Interviewer: One leucine stands out at this site, with both helices of the starting minibinder gathered around it. It belongs to our target, an Fe/B12 periplasmic-binding domain-containing protein from Chryseobacterium.

The target sequence is: MALKAKEKPMVLANEMYGDVWYLPGGKTSTANFISDANADYILKNNTEEKAVTMSFEEVFAKSGTVQYWINVGNHTSRKEMLSMNPFYRKLNVFNKGKIYVITGKERGQANDFFESGVVRSDLVLKDYIKIFHPELLPGYQLTYMKELK

The binder starts as: SEREREYARLQRELEEVDEKKKEVKRRAREVLNAGSLEGEGRRELKALIKEKWRLENERHEILRRMEELEQ

Structure prediction before any mutation:
Amino acid sequence: MALKAKEKPMVLANEMYGDVWYLPGGKTSTANFISDANADYILKNNTEEKAVTMSFEEVFAKSGTVQYWINVGNHTSRKEMLSMNPFYRKLNVFNKGKIYVITGKERGQANDFFESGVVRSDLVLKDYIKIFHPELLPGYQLTYMKELK
Amino acid sequence: SEREREYARLQRELEEVDEKKKEVKRRAREVLNAGSLEGEGRRELKALIKEKWRLENERHEILRRMEELEQ
Repeated sequence: MALKAKEKPMVLANEMYGDVWYLPGGKTSTANFISDANADYILKNNTEEKAVTMSFEEVFAKSGTVQYWINVGNHTSRKEMLSMNPFYRKLNVFNKGKIYVITGKERGQANDFFESGVVRSDLVLKDYIKIFHPELLPGYQLTYMKELK
Repeated sequence: SEREREYARLQRELEEVDEKKKEVKRRAREVLNAGSLEGEGRRELKALIKEKWRLENERHEILRRMEELEQ
């Protein structure tokens, strides 16, 4: 049986707030969790230890091969998500990829996920591993995230 | 034949890769279930997931070579 070479999951994080996308820099906890789960974050080579600001157009230019979109705000559906920002329909990951929202009770603070004093880092890492490599955690249910259908 | 001997060699390599993959998966599960994923546990887990990915690509290459010999 001929098989294609296995590619690392390509990952986009966070979302637009107003006219600006605040993304984890390459030296943040989020970027480190993605790396530890052996996935490729679009800003993995960025040197910032804090959030980086980008325009939609800059994110779009880097997003062509993205398969996973994580740390998205707690939207109720892809339709509701699109009503909040119609430009999202231009992203391949919105149409063909998987989107994971943060389901915690801190509504309006979804982008501060890792800065909450109640978030367990080991469960965050397990969530990412389940998302990118589900065969490693077959009985594990996501703790902080939920796939948005 | 030389072709048959090479194919048999690749089959043995495939079996070895598959056994390594099972061991890596089992150890990764042990680390994931053992509690805190900080320090050494987190570093070991990262290495195990990377090794799993490497073995998956090695497996793919072996299968591709076996397919070439079948032609």

What surrounds that leucine?

Designer: It is the target's Leu136, which forms a hydrophobic patch with Ile129 and Leu125. The target's acidic Asp36 and Glu135 flank the patch, and its loop from Leu3 to Lys8 runs beside the binder's second helix. Every structure and binding effect here is a computer prediction, not a measurement. Each mutant is compared with the parent sequence, meaning the best binder so far.

Interviewer: The first mutant combines p.Ala28Gln, p.Glu56Leu and p.Leu63Lys. What happens?

Designer: Predicted affinity falls. In the second helix, the binder gives up Glu56's salt bridge to target Lys6 and Leu63's hydrophobic contact with target Leu3. In the first, Ala28, which grazes target Leu136, becomes larger and polar. The mutant has no reliable placement, and any of these could be responsible.

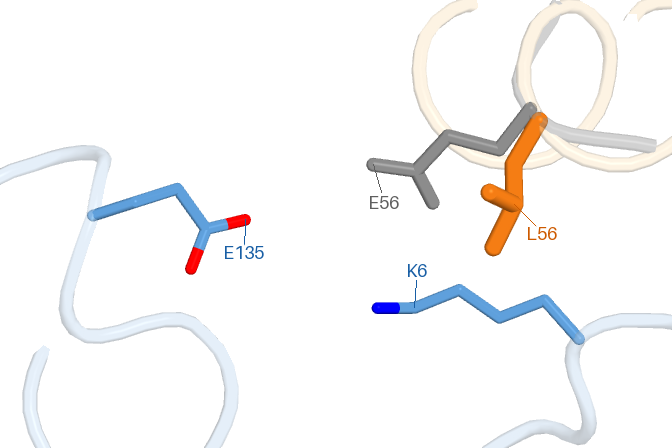
The p.Glu56Leu mutation is laid onto the parent's pose near target Lys6 and Glu135, with the old side chain gray, the new one orange and target residues blue. Throughout, dashed lines are the polar contacts of just the one model drawn; the text goes by what most predictions agree on, which may be fewer bonds.

Interviewer: What about p.Glu56Lys alone?

Designer: It is predicted to be harmful. Binder Glu56 lies between the target's Lys6 and Glu135, attracted by one and repelled by the other. Reversing its charge may trade a salt bridge for repulsion from Lys6, though the mutant's pose is too uncertain to tell.

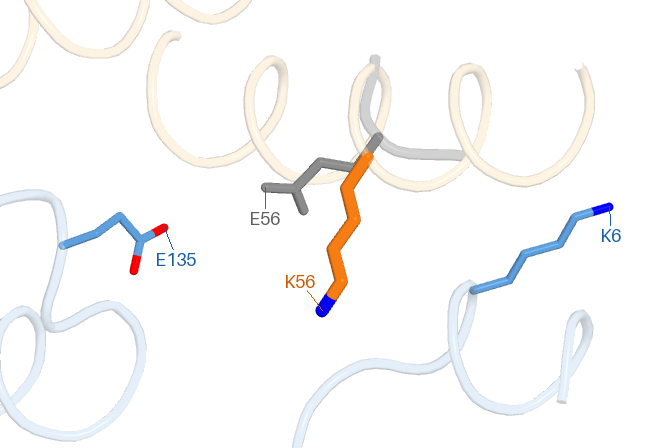
The p.Glu56Lys mutation is shown with target Lys6 and Glu135.

Interviewer: And p.Arg29Lys with p.Ile49Val and p.Glu67Leu?

Designer: The modelled interface deteriorates, leaving no dependable pose. Binder Arg29 rests against target Leu136 and Pro138, while Glu67 only brushes the target's N-terminus. Binder Ile49 sits centrally, among target Ala37, Asn38, Ile129, His133 and Leu136. A smaller valine might underfill that space, but its effect isn't isolated.

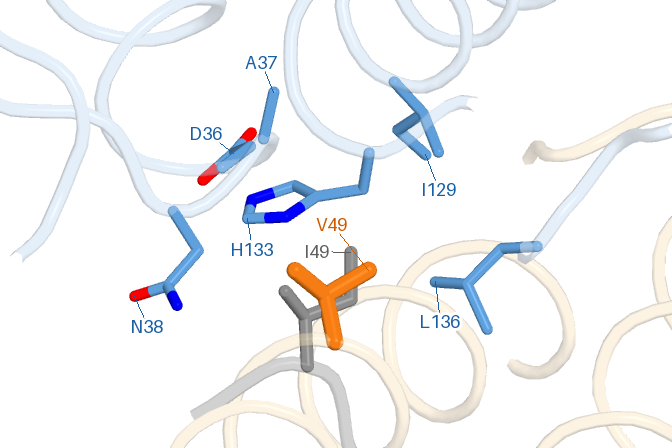
The p.Ile49Val mutation appears among target Ala37, Asn38, Ile129, His133 and Leu136.

Interviewer: How does p.Arg42Met fare?

Designer: Predicted affinity is lower. Arg42, early in the binder's second helix, lies against target Phe33 and Leu125 and forms a salt bridge with Asp36. Methionine offers a long hydrophobic chain but no charge, so the missing bridge is a plausible cause. The new contacts are uncertain.

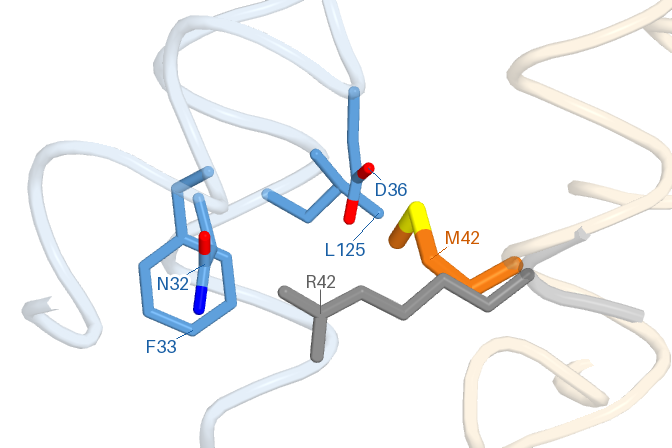
The p.Arg42Met mutation is overlaid on the parent's pose beside target Phe33, Asp36 and Leu125.

Interviewer: What does p.Lys52Ala do?

Designer: It is expected to reduce affinity. Binder Lys52, in the second helix, leans on target Leu136 and pairs its charge with Glu135. Alanine has neither the reach nor the charge, which probably explains the loss, although no trustworthy pose emerges.

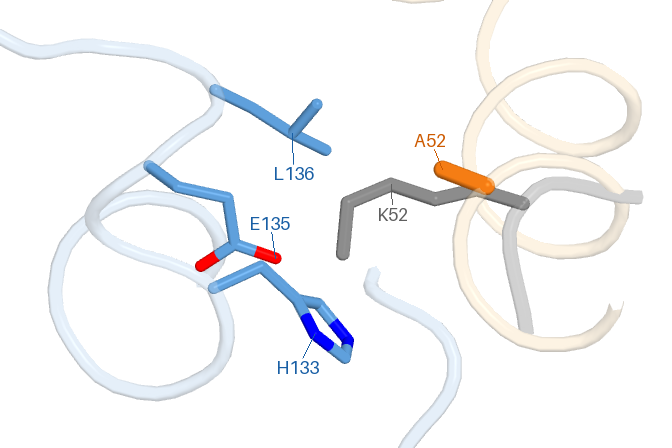
The p.Lys52Ala mutation is drawn with target His133, Glu135 and Leu136.

Interviewer: Suppose p.Arg42Ile comes with p.Lys50Ile?

Designer: Predicted affinity falls, and the placement is unresolved. Binder Lys50 hardly reaches target Asn38, so I suspect position 42, where isoleucine, like methionine, cannot pair with target Asp36. The second mutation could still contribute.

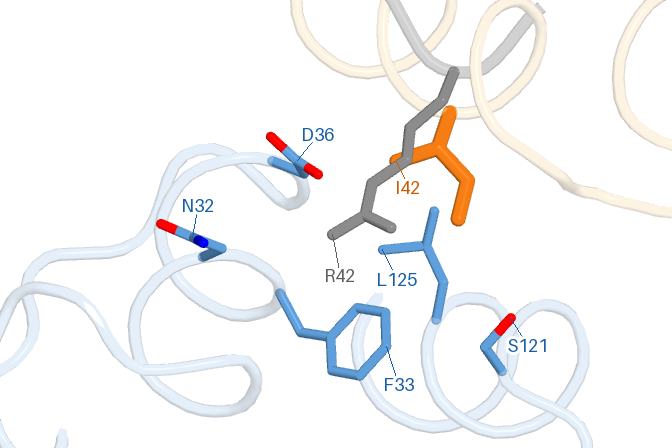
The p.Arg42Ile mutation is superimposed on the parent's pose near target Phe33, Asp36 and Leu125.

Interviewer: Next are p.Lys25Arg, p.Ala28Leu and p.Lys50Arg.

Designer: Together they are predicted to be harmless, with no gain either. Binder positions 25 and 28 face target Leu136, and 50 lies near Asn38. Both arginines preserve positive charge, and leucine is hydrophobic like alanine. That may explain the tolerance, but there is no firm pose to check it against.

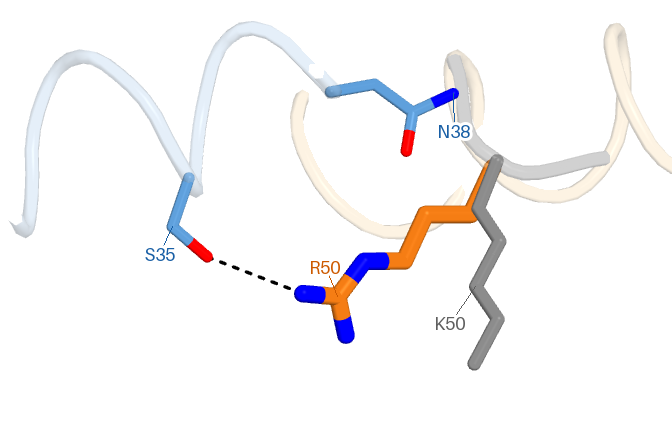
The p.Lys50Arg mutation is shown near target Ser35 and Asn38.

Interviewer: What of p.Leu32Arg, p.Leu37Arg and p.Glu67Leu?

Designer: The combination is predicted to be harmful. Binder Leu32, late in the first helix, nestles against target Ile129, Leu136 and Leu137, with a backbone hydrogen bond to Lys126. Leu37, in the binder's loop, touches target Asp122 and Lys126. Putting charge into the hydrophobic patch looks costly, but with several mutations and an uncertain pose, that remains an inference.

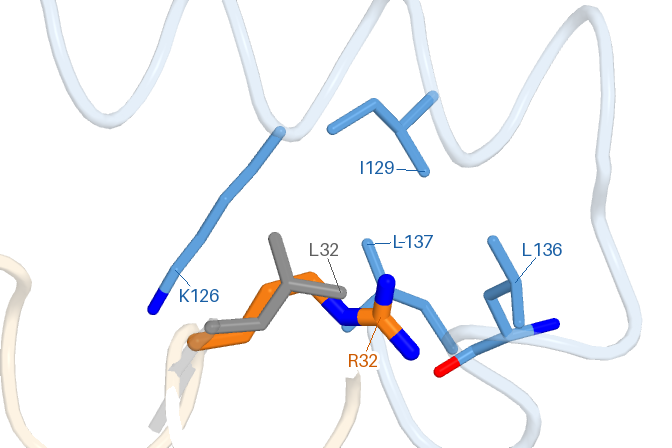
The p.Leu32Arg mutation is laid onto the parent's pose among target Lys126, Ile129, Leu136 and Leu137.

Interviewer: And p.Ile49Leu by itself?

Designer: Predicted affinity rises, and this becomes the parent sequence. Binder Leu49 keeps target Ala37, Asn38 and His133 as neighbours, lets go of Ile129 and Leu136, and adds a backbone hydrogen bond with Asn38. Elsewhere, binder Ala28 meets target Leu136, Leu45 meets Leu125, and His60 meets Lys6. Leucine branches farther from the backbone than isoleucine and suits helices better, so it may let the binder seat more comfortably.

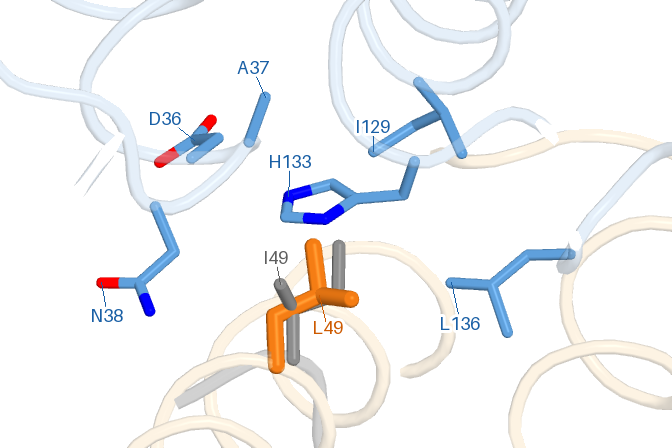
The p.Ile49Leu mutation appears with target Ala37, Asn38, Ile129, His133 and Leu136.

Interviewer: On that parent, what do p.Lys50Arg and p.Glu67Pro do?

Designer: Predicted affinity is essentially unchanged, so neither is kept. Binder Arg50 skims target Asn38 as lysine did, and Pro67 loses a faint contact with the target's N-terminus. Proline disrupts helices, but that probably matters little so near the binder's end.

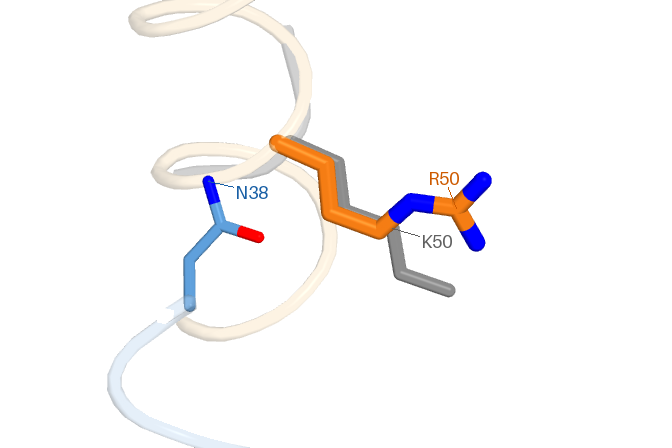
The p.Lys50Arg mutation is drawn beside target Asn38.

Interviewer: How about p.Lys22Ala?

Designer: It is predicted to be harmless, though no better, and is not retained. Neither side chain at this first-helix position makes lasting contact with the target. Binder Leu45 slips away from target Leu125 at no evident cost.

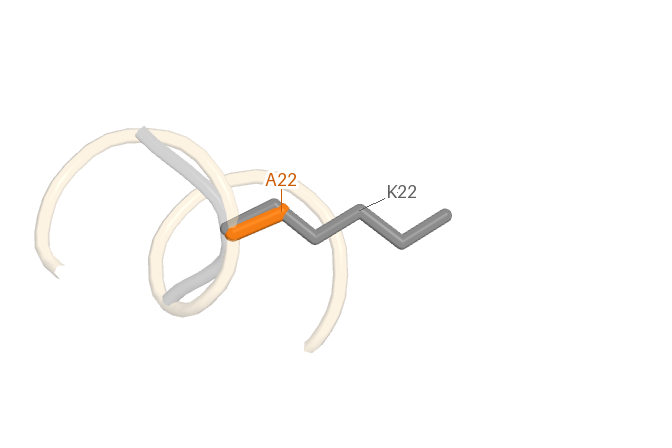
The p.Lys22Ala mutation is shown with no target residue close enough to draw.

Interviewer: Then p.Arg29Phe with p.Lys50Met?

Designer: The modelled interface deteriorates. In this parent, binder Arg29 hydrogen-bonds to the backbone of target Glu135 and touches Leu136 and Pro138. Phenylalanine cannot donate that bond and keeps only Pro138, while binder Leu32 also loses Leu136. New polar contacts to target Ser35 and Lys6 evidently don't compensate. Binder Met50 stays peripheral, making position 29 the likelier cause.

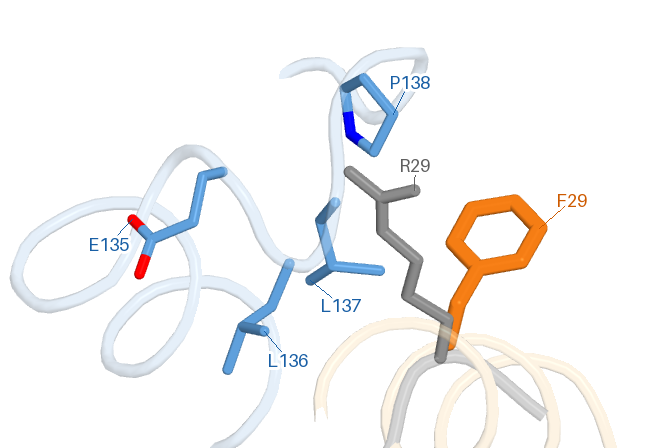
The p.Arg29Phe mutation appears beside target Glu135, Leu136, Leu137 and Pro138.

Interviewer: What follows from p.Ala28Lys, p.Leu49Ile and p.Glu67Asp?

Designer: Predicted affinity falls sharply, with no convincing pose. The mutant undoes the favorable leucine at binder position 49 and puts a long, charged side chain where Ala28 touches target Leu136. Both could hurt, whereas position 67 has little contact to lose.

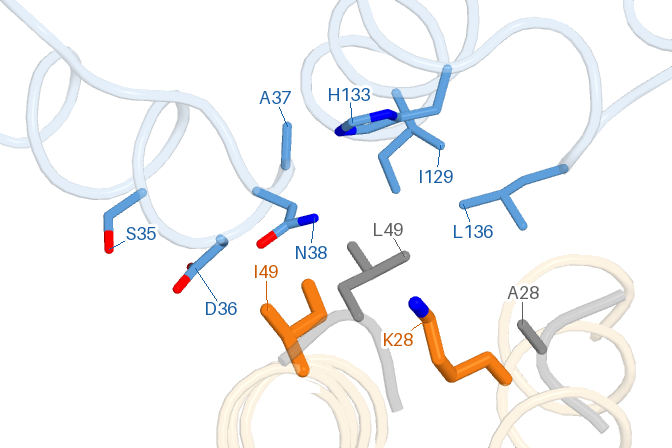
The p.Leu49Ile and p.Ala28Lys mutations are shown with target Ala37, Asn38, Ile129, His133 and Leu136.

Interviewer: What about p.Arg42Lys?

Designer: It is expected to enhance affinity, and it joins the parent sequence. Binder Lys42 keeps the salt bridge to target Asp36 and the contact with Leu125, and now lies against Asp36 instead of Phe33. Binder Lys52 also gains a hydrogen bond to target His133. Given the methionine and isoleucine mutants, I infer that position 42 needs positive charge, and that the slimmer lysine fits better.

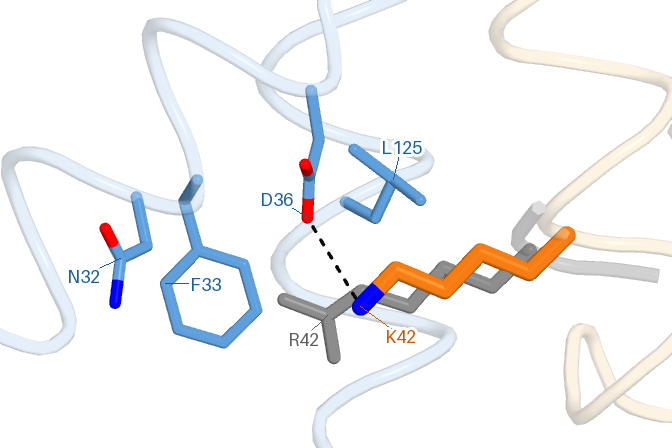
The p.Arg42Lys mutation is drawn with target Phe33, Asp36 and Leu125.

Interviewer: And p.Ser36Pro together with p.Asn57Trp?

Designer: The modelled interface improves, and both are carried forward. In the binder's loop, Pro36 touches target Asp122 more lightly than serine did, but may stiffen the turn. In the second helix, Trp57 gives up asparagine's hydrogen bond to the backbone of target Lys6 while still lying against that residue. Binder Trp53 likewise loses its bond there and gains side-on contact with Lys6 and Glu7. Broad rings may suit those long side chains, but neither mutation can take sole credit.

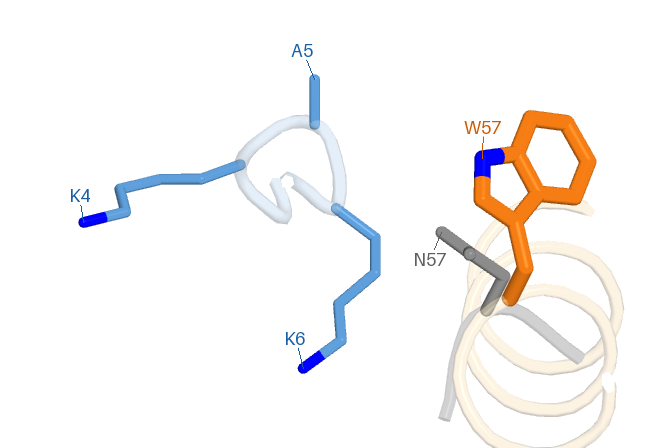
The p.Asn57Trp mutation is shown alongside target Lys4, Ala5 and Lys6.

Interviewer: How do p.Lys20Arg, p.Lys25Val and p.Leu37Val fare?

Designer: Predicted affinity is higher, and all enter the parent sequence. Binder position 20 stays clear of the target. Val25 keeps target Leu136, a natural hydrophobic partner, but loses Glu135. Val37 retreats from target Lys126 and only grazes Asp122 and Leu125, while binder Pro36 and Lys42 settle against target Asp122 and Asp36 respectively. These contacts don't clearly explain the gain.

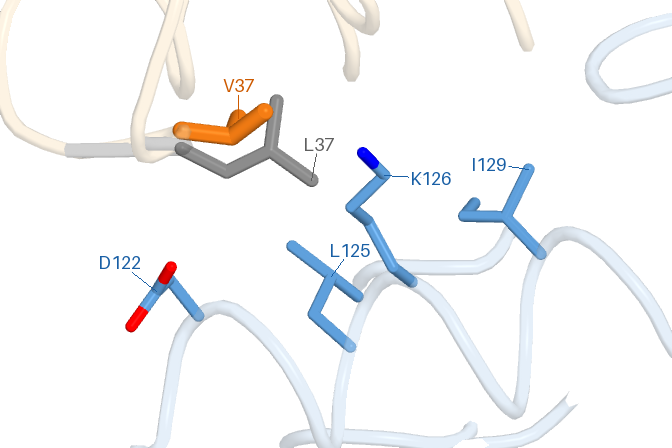
The p.Leu37Val mutation appears near target Asp122, Leu125, Lys126 and Ile129.

Interviewer: What happens with p.Leu45Ile, p.Lys50Gln and p.Trp53Gln?

Designer: Predicted affinity is much lower. Binder Ile45 scarcely reaches target Ile129, which leucine contacted well, and Gln50 remains marginal. Gln53 hydrogen-bonds to target Asn38 and the Lys6 backbone, but of tryptophan's spread across Lys6, Glu7 and Lys8, it keeps only Lys8. Binder His60 also loses its bond to the target's Lys4 backbone. The new hydrogen bonds apparently cannot replace the lost packing, though the blame can't be divided.

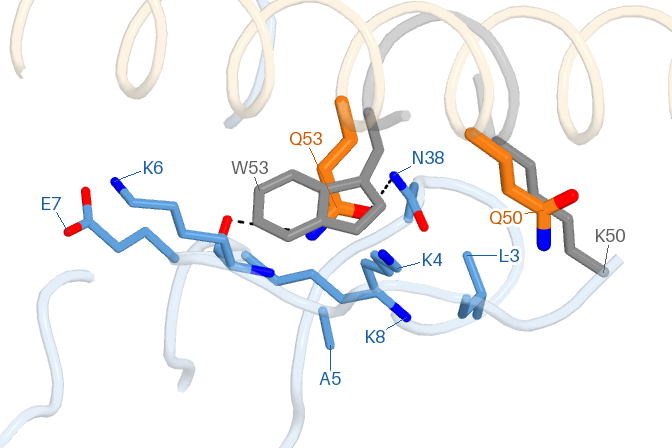
The p.Trp53Gln and p.Lys50Gln mutations are drawn with target Leu3 through Lys8 and Asn38.

Interviewer: Which design comes out best overall?

Designer: The one carrying p.Lys20Arg, p.Lys25Val, p.Ser36Pro, p.Leu37Val, p.Arg42Lys, p.Ile49Leu and p.Asn57Trp. Its predicted affinity is far higher than the starting binder's, and its interface is modelled with confidence.

Its sequence is: SEREREYARLQRELEEVDERKKEVVRRAREVLNAGPVEGEGKRELKALLKEKWRLEWERHEILRRMEELEQ

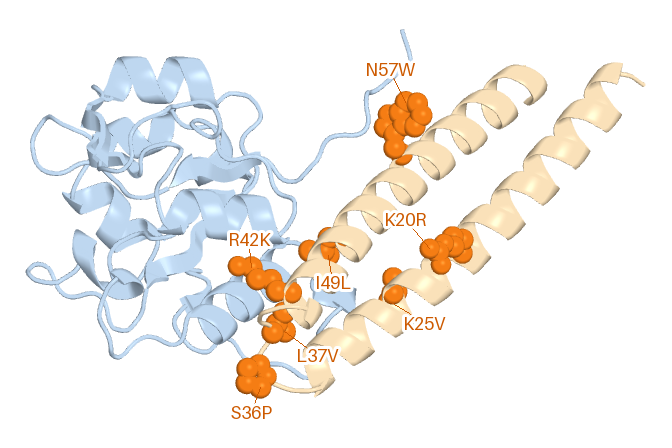
The final complex shows the target in pale blue and the binder in pale orange, with side chains that differ from the start as orange spheres.

Interviewer: So what does this target want from a binder?

Designer: The predictions favor a hydrophobic centre, with binder Val25, Ala28 and Leu32 around target Leu136, Leu45 against Ile129, and Leu49 by Ala37 and His133. They favor positive side chains at its rim: Lys42 and Lys46 for target Asp36, Lys52 for Glu135, and Arg29 for the Glu135 backbone. Along the target's N-terminal loop, they favor Trp53's broad ring, with His60 bonding to the backbone.

The clearest things to avoid are removing the charge at binder position 42, cutting Lys52 down to alanine and making 56 positive. Combined mutants also caution against charge at 28 or 32, phenylalanine at 29, beta-branched residues at 45 or 49, and losing the ring at 53. Positions 22, 50 and 67 appear more forgiving, but offer no predicted gain.